# Minibinder design against a zinc-ribbon protein

The target was a zinc-ribbon domain-containing protein from Gammaproteobacteria.

Target sequence: MLDENKWDQLSPFLTDTIKKIKEYRAKHNCDIPTASANCCPAAVAKFEALTGYKNMGYDVMPYLRRSNYGPKCKRCGKLFRTPKAKWCVGCGQALEQNI

Starting binder: SNPAVMAKTKKELKAAAEKEVKKNVKKMAKEYLGDTKDDKKAADKIFKKSLKAGKKMVDEHVEQGDVDHLKANMPKMMGQIVQMHMFMVLVMGH

Predicted structure:
Amino acid sequence: MLDENKWDQLSPFLTDTIKKIKEYRAKHNCDIPTASANCCPAAVAKFEALTGYKNMGYDVMPYLRRSNYGPKCKRCGKLFRTPKAKWCVGCGQALEQNI
Amino acid sequence: SNPAVMAKTKKELKAAAEKEVKKNVKKMAKEYLGDTKDDKKAADKIFKKSLKAGKKMVDEHVEQGDVDHLKANMPKMMGQIVQMHMFMVLVMGH
Repeated sequence: MLDENKWDQLSPFLTDTIKKIKEYRAKHNCDIPTASANCCPAAVAKFEALTGYKNMGYDVMPYLRRSNYGPKCKRCGKLFRTPKAKWCVGCGQALEQNI
Repeated sequence: SNPAVMAKTKKELKAAAEKEVKKNVKKMAKEYLGDTKDDKKAADKIFKKSLKAGKKMVDEHVEQGDVDHLKANMPKMMGQIVQMHMFMVLVMGH
């Protein structure tokens, strides 16, 4: 899970890598799979190292950022699922009682 | 919470999420993709995956009583979803 500093590093890196795909395709007149295989192995490795992502589904992508979650539940230790979530998904602890 | 109100709220916010996802995919396709069959297929894949993730995010926020934060941050959250799926589809080959 990424703190804001790591997230701010990640976002421009994603954009820059996609630019490399476009530039490679313009230079070599090739399809997307060919361009990604040839220009991006180091970028993929860095993304996996920063995020720990390897076999995660893309439905977890919005939740790689710590600020997309709520506080830690003091009863069970799980994070509240959304930033202003009113209940813990693990144990039902109300946010107002999470002291 | 009232199930009928929750269902209506989910439907409305999913429509808003779809608008934001469409807007972001259109912008991304204009900036980074061309008009080939391969490009159109990639843009469609990014849209479908992003919309599915965006709808799941809406469900989770509404079910957790977190509607106001989602409404205030919808464009930003959908933009993040699209950016990530753009990378996964174009760079990682998903």

All structures and binding outcomes described here were computed, not measured.

## The target's T82 loop and helical face

The first candidate combined the binder swaps D66->H and M88->Y. D66, in a loop, had hydrogen-bonded to target T82 and the backbone of K84 and A85, while M88, in helix 3, lay against target Y53, Y58 and M61. The pair was predicted to impair binding, so the start remained the working design. H66 kept the hydrogen bonds, but Y88 lost Y53, perhaps because a rigid ring fitted less easily than methionine.

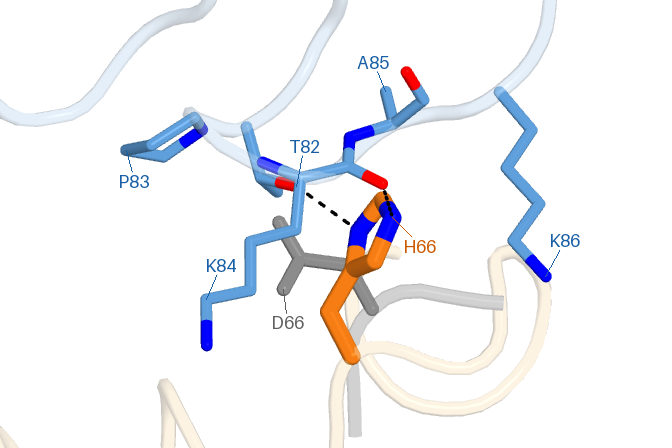
D66->H beside target T82, K84 and A85, with the old side chain gray, the new one orange and target residues blue. Throughout, dashed lines are the polar contacts of just the one model drawn; the text counts only contacts that most of the models share.

Next came Y32->R, Q80->R and I81->V. Binder Y32 had rested on target I18 and K19, Q80 on W7, and I81 on P62. The calculation strongly disfavored this candidate. It yielded no reliable binding arrangement, leaving no contacts to explain the result.

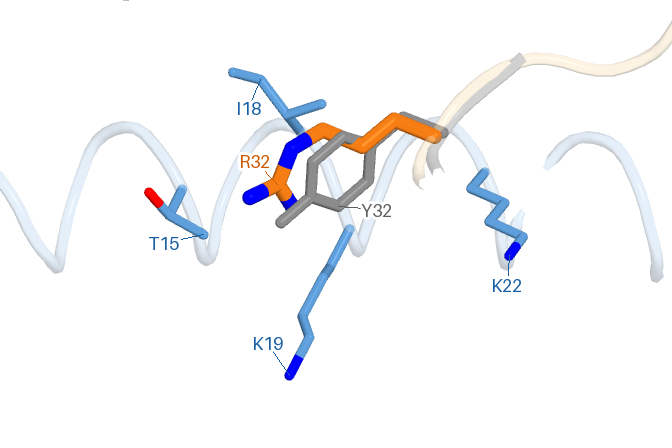
Y32->R near target I18 and K19, with the variant laid onto the earlier design's pose.

M84->F was paired with H94->G. Binder M84 had sat among target W7, F47 and M61, whereas the terminal H94 only grazed target Y53. The result was a poorer predicted binder. F84 left W7 for target V60 and L64, G94 made no lasting contact, and binder E60 lost target Y63 and R81. The stiffer ring may have shifted the binder's seating.

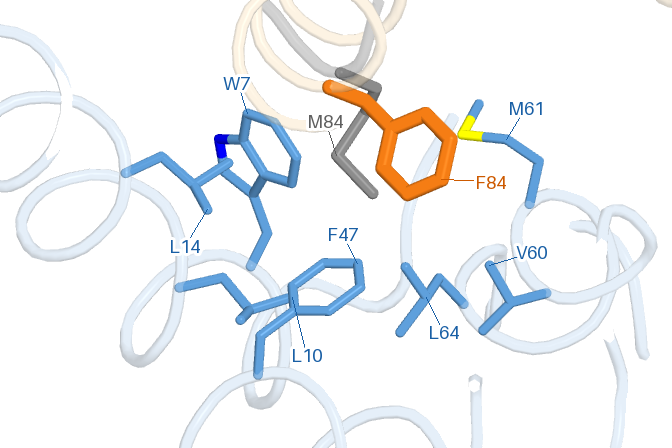
M84->F among target W7, F47, V60, M61 and L64.

D38->N, E60->H and E63->D all fell in the binder's helix 2. D38 and E63 had been marginal, but E60 hydrogen-bonded to target Y63 and formed a salt bridge with R81. Together they were predicted to diminish binding. H60 hydrogen-bonded to R81 without the charge pairing or the Y63 contact, and binder D66 and H69 lost some of their hold on the target loop, which may have mattered too.

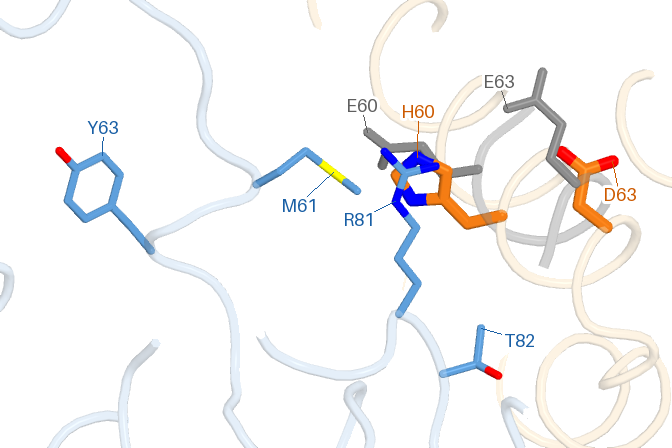
E60->H and E63->D near target Y63, R81 and T82.

Another candidate exchanged the hydrogen-bonding binder residue at 66 through D66->E and added M86->L, where methionine had touched target I18. It was disfavored by the calculation. L86 still met I18, but E66 lost the hydrogen bonds, and binder H69 came off target P83 and K84. One extra methylene probably carried the carboxylate beyond its partners.

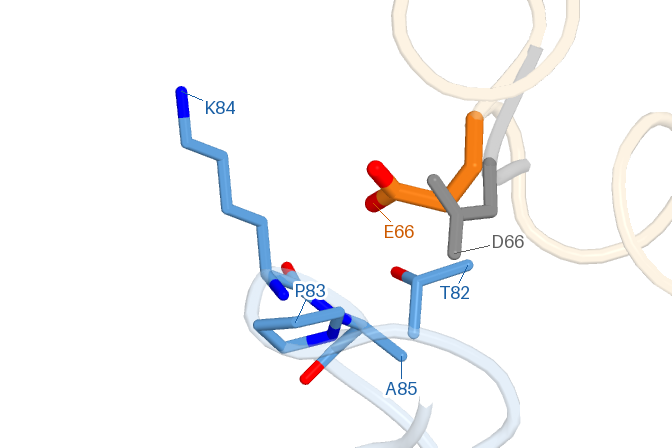
D66->E beside target T82, P83, K84 and A85.

## Around target Y58 and L14

E31->L, K56->R and M88->L followed. Binder E31 had bonded to target K22 through its backbone, K56 had paired with target D59, and M88 had touched Y53, Y58 and M61. Predicted binding was essentially unchanged, and the swaps were not kept. L31 retained the backbone bond, which needed no particular side chain, and L88 reproduced methionine's nonpolar contacts. R56 gave up the salt bridge and approached the like-charged target R81, with no evident net cost.

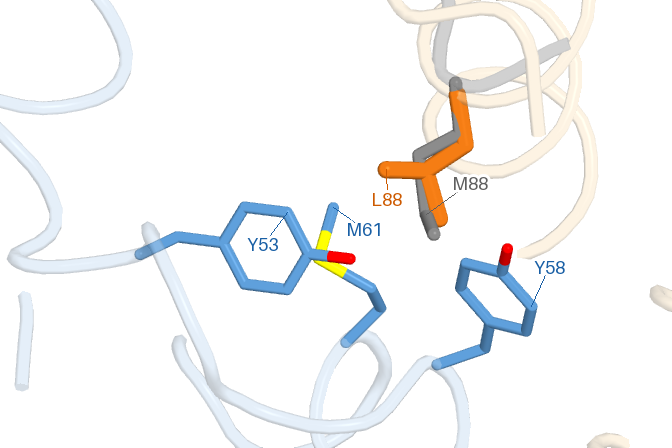
M88->L against target Y53, Y58 and M61.

The next swaps were A42->V, Q83->P and H85->L. Binder A42 had skimmed target I32, Q83 had hydrogen-bonded to target S11 and T15, and H85 had leaned on Y58. This combination was predicted to improve binding, and all three swaps entered the working design. L85 reached target M61 as well as Y58, and binder I81 also gained M61, while V42 and P83 made only faint contact. Better nonpolar packing may have outweighed the lost hydrogen bonds, though no swap was tested alone.

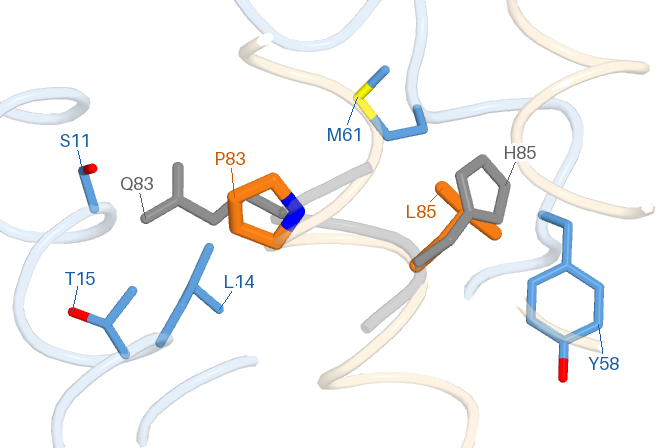
Q83->P and H85->L near target S11, L14, T15, Y58 and M61.

On that background, A53->L was combined with F87->H. Binder A53 had just reached target P62, while F87 nestled among target F13, L14, T17, A43 and F47. The calculation disfavored the pair. L53 added contacts with target Y58, D59 and P62, but H87 lost F13 and A43. A smaller, more polar ring likely suited this greasy pocket less well.

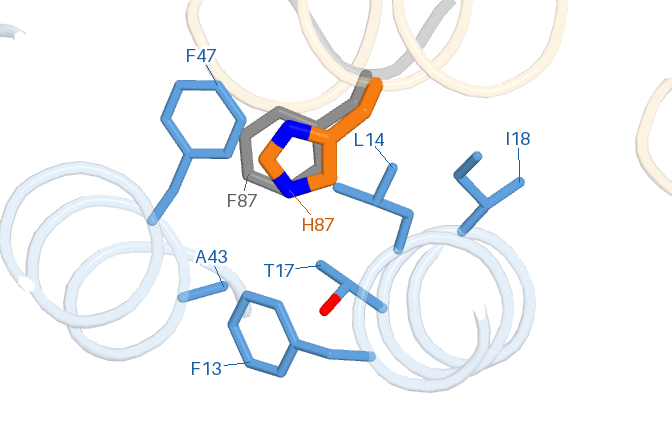
F87->H among target F13, L14, T17, A43 and F47.

P83->E and L85->M revisited two recently changed positions. Binder P83 had brushed target L14, T15 and I18, and L85 had covered Y58 and M61. Binding was predicted to diminish sharply. E83 hydrogen-bonded to target S11, and M85 traded M61 for V60. Placing a charge against the nonpolar L14 may have cost more than the hydrogen bond returned.

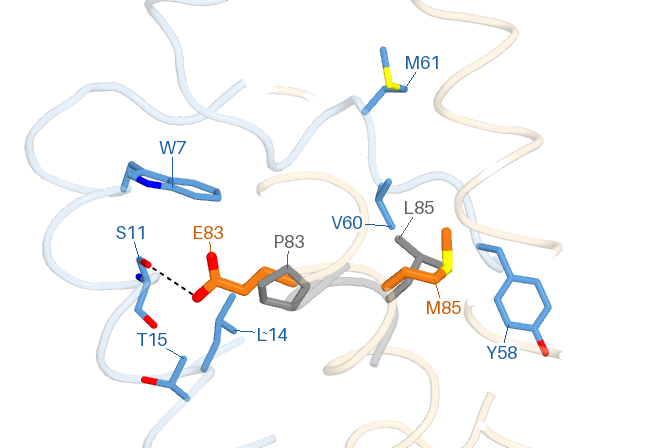
P83->E and L85->M near target S11, L14, Y58, V60 and M61.

## Target F47 and the polar rim

G34->R, K76->A and M92->G came together. Binder G34 and K76 had been at the fringes of target R25 and R65, respectively, and M92 had lain against target F47. This was a much poorer predicted binder, and the model could not place it convincingly. Glycine removes nonpolar surface and tends to loosen helices, but no contacts were available to check that explanation.

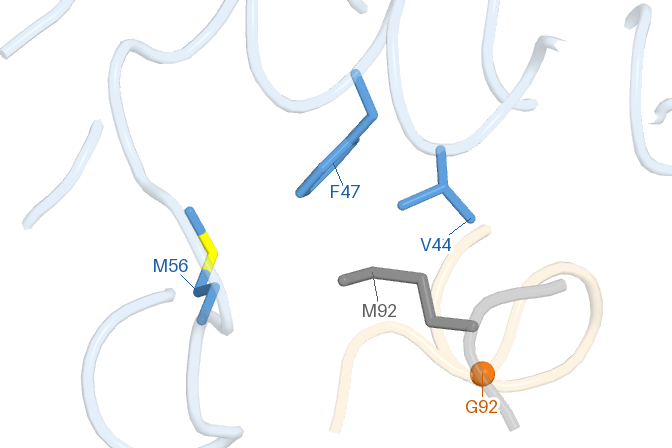
M92->G near target V44, F47 and M56, with the variant laid onto the earlier design's pose.

E60->L was tried with Q80->N. Binder E60 had formed a salt bridge with target R81 and touched T82, while Q80 hydrogen-bonded to target N68. The calculation showed no clear preference, so the working design stood. L60 lay against target Y63, R81 and T82, and N80 met W7. New packing apparently could compensate for the salt bridge.

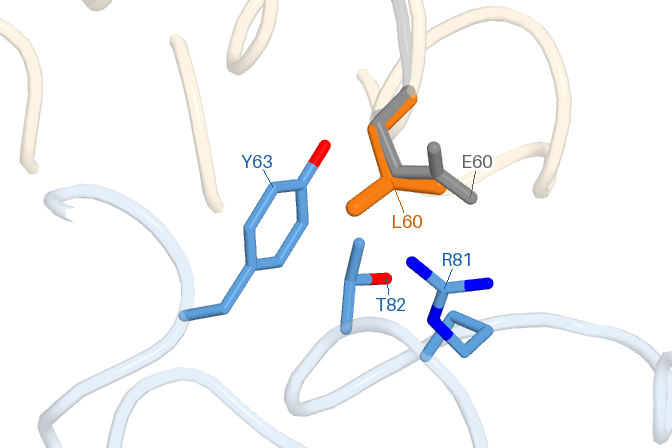
E60->L beside target Y63, R81 and T82.

A further candidate carried Y32->D, K45->E and K76->R. Binder Y32 had spanned target I18 and K19, while K45 and K76 lightly touched target Y58 and R65, respectively. The set was predicted to impair binding. D32 kept only I18, E45 had no stable partner, and R76 sat close to R65, where repulsion between positive charges may have contributed.

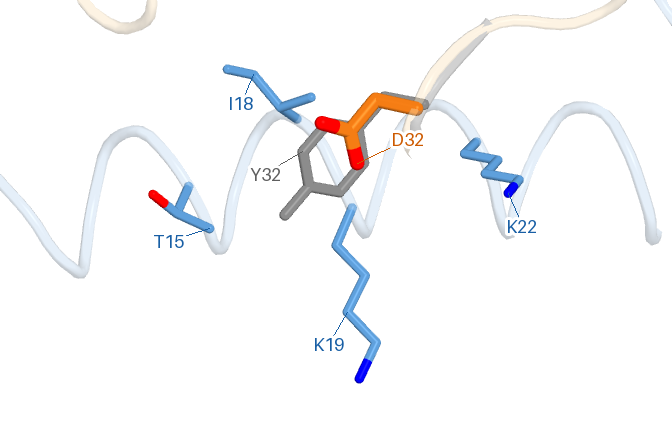
Y32->D near target T15, I18, K19 and K22.

With Q64->S and K76->T, both side chains became shorter. Binder Q64 had lain along target R81, T82 and A85 and shared a backbone hydrogen bond with K86, while K76 had been peripheral. A poorer predicted binder resulted. T76 lost touch with the target, and S64 kept A85 and the backbone bond but seemed too short to reach R81 and T82.

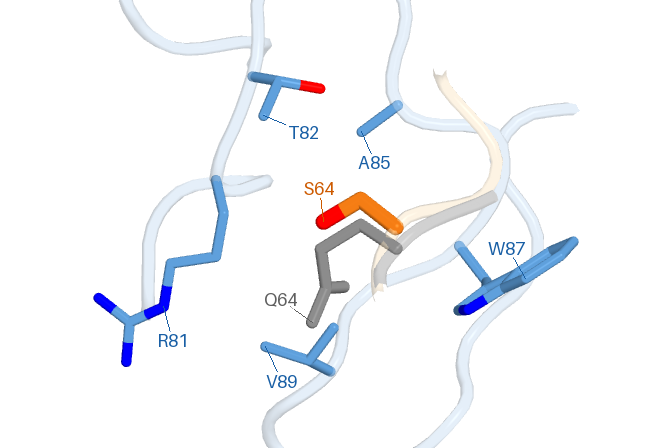
Q64->S beside target R81, T82, A85, W87 and V89.

## The pocket at target L14 and T17

H61->G accompanied F87->K. Binder H61 had rested on target T82, and F87 had filled the pocket around L14 and T17. These swaps were predicted to impair binding severely. G61 lost T82, while K87 left F13, T17, A43 and F47 to hydrogen-bond with target S11 and T15. The charged amine presumably sought polar partners, leaving the pocket underfilled.

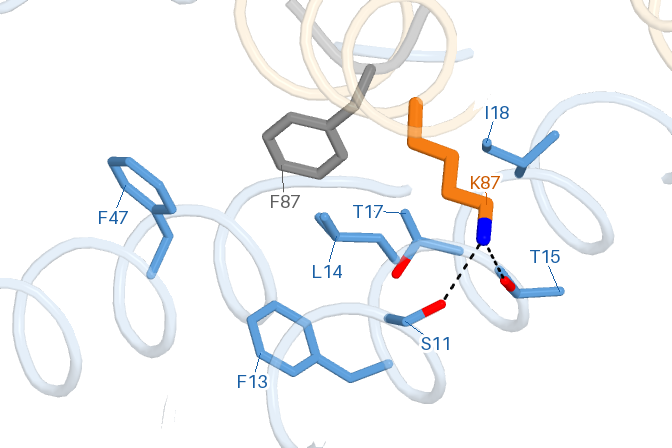
F87->K near target S11, L14, T15, T17 and F47.

F87->E put the opposite charge in place of that pocket-filling ring, alongside K56->R at a binder position then touching target Y63. The candidate was heavily disfavored by the calculation. E87 turned toward target T15 and lost most of the pocket, while R56 kept Y63 but neared R81. Since K56->R had appeared in a neutral candidate on the starting design, E87 was the likelier cause.

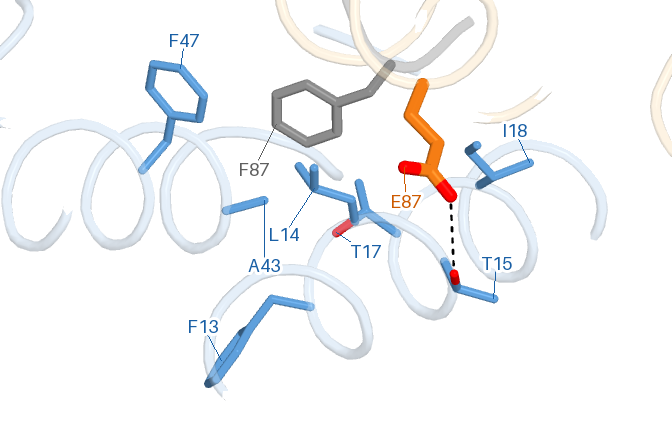
F87->E near target L14, T15, I18 and F47.

A53->E, F87->M and L90->Y were then combined. Binder A53 had grazed target P62, F87 had occupied the pocket, and L90 had touched target I18 and I32 with a backbone bond to S36. Binding was predicted to diminish. E53 hydrogen-bonded to target Y63, and Y90 gained I21 but lost the S36 bond. M87 missed F13, A43 and F47, suggesting that the pocket needed shape as well as hydrophobicity.

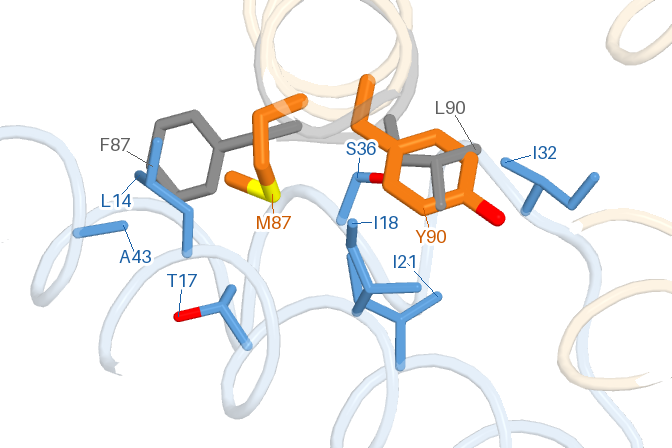
F87->M and L90->Y among target L14, T17, I18, I21, I32 and S36.

## Target R25 and the neighboring helices

D39->L and E60->W replaced binder acids that had formed salt bridges with target R25 and R81, respectively. The outcome was a far poorer predicted binder. L39 lay against R25 and I32, and W60 against M61 and R81, while binder Q64 lost R81 and T82. Given the earlier tolerance of leucine at 60, tryptophan's bulk or the missing R25 bridge seemed the likelier problem.

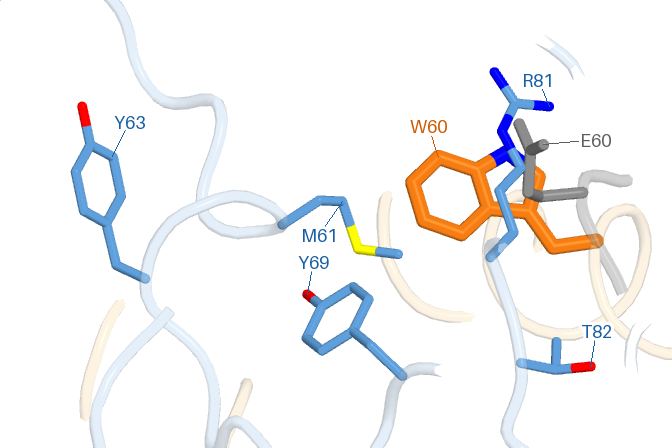
E60->W near target M61, Y63, R81 and T82.

L33->M came with D39->K. Binder L33 had skirted target R25 and I32, and D39 had paired with R25. The calculation disfavored this candidate by a wide margin. M33 made a backbone hydrogen bond to R25, but K39 found no steady partner. Replacing an acid with a base opposite an arginine probably removed a useful anchor.

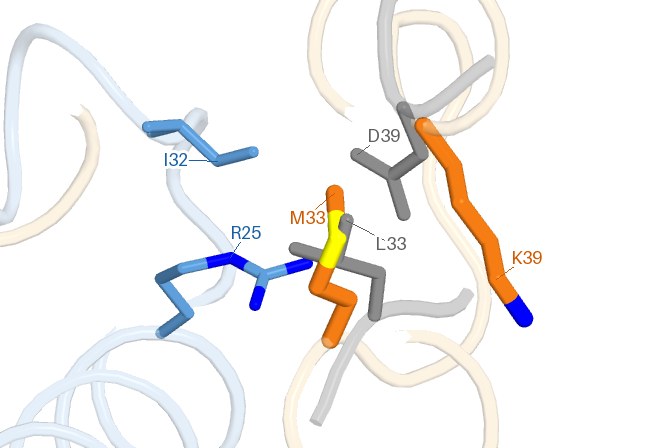
L33->M and D39->K near target R25 and I32.

Y32->D returned, this time with V91->H. Binder Y32 had covered target I18 and K19, and V91 had made only glancing contact with target T17, I21, S36, A43 and V44. The pair was predicted to boost binding and joined the working design. H91 settled against V44, D32 kept I18, and binder F87 gained I18. Because Y32->D had also appeared in a disfavored candidate, H91 was a plausible contributor, but neither swap was isolated and the contacts gave no full explanation.

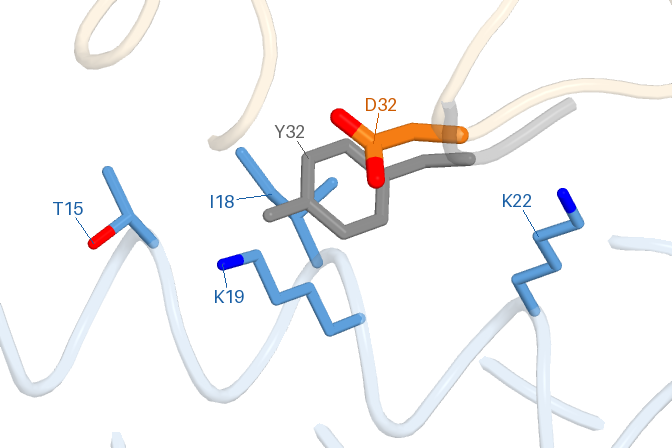
Y32->D beside target T15, I18, K19 and K22.

## The interface as a whole

That candidate was the best overall, carrying Y32->D, A42->V, Q83->P, H85->L and V91->H. It was a far better predicted binder than the start, with a confidently modelled interface.

Final binder: SNPAVMAKTKKELKAAAEKEVKKNVKKMAKEDLGDTKDDKKVADKIFKKSLKAGKKMVDEHVEQGDVDHLKANMPKMMGQIVPMLMFMVLHMGH

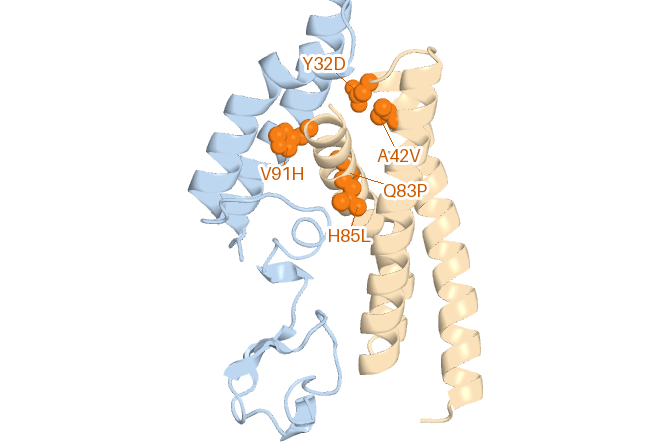
The final complex, with the target pale blue, the binder pale orange and side chains that differ from the start as orange spheres.

The predictions favored a largely nonpolar helix 3 against this target, though every inference came from grouped swaps. Binder F87 fitted the pocket at target L14, T17 and A43, and every candidate replacing it fared worse, especially those with a charge there. Binder M84 suited target W7 and M61, while L85, M88 and M92 gathered around Y58, with leucine also tolerated at 88. Binder L90 met target I18, I21 and I32, and H91 met V44.

At the edges, the calculations favored an acid at binder 39 facing target R25, a short aspartate at 66 bonding to the T82 loop, and the retention of H61 and Q64 beside that loop. Position 60 accepted glutamate or leucine. They argued for avoiding aromatic rings at 60, 84 and 88, glycine at 61 and 92, glutamate at 66 and 83, and added positive charge opposite target R25 or R65.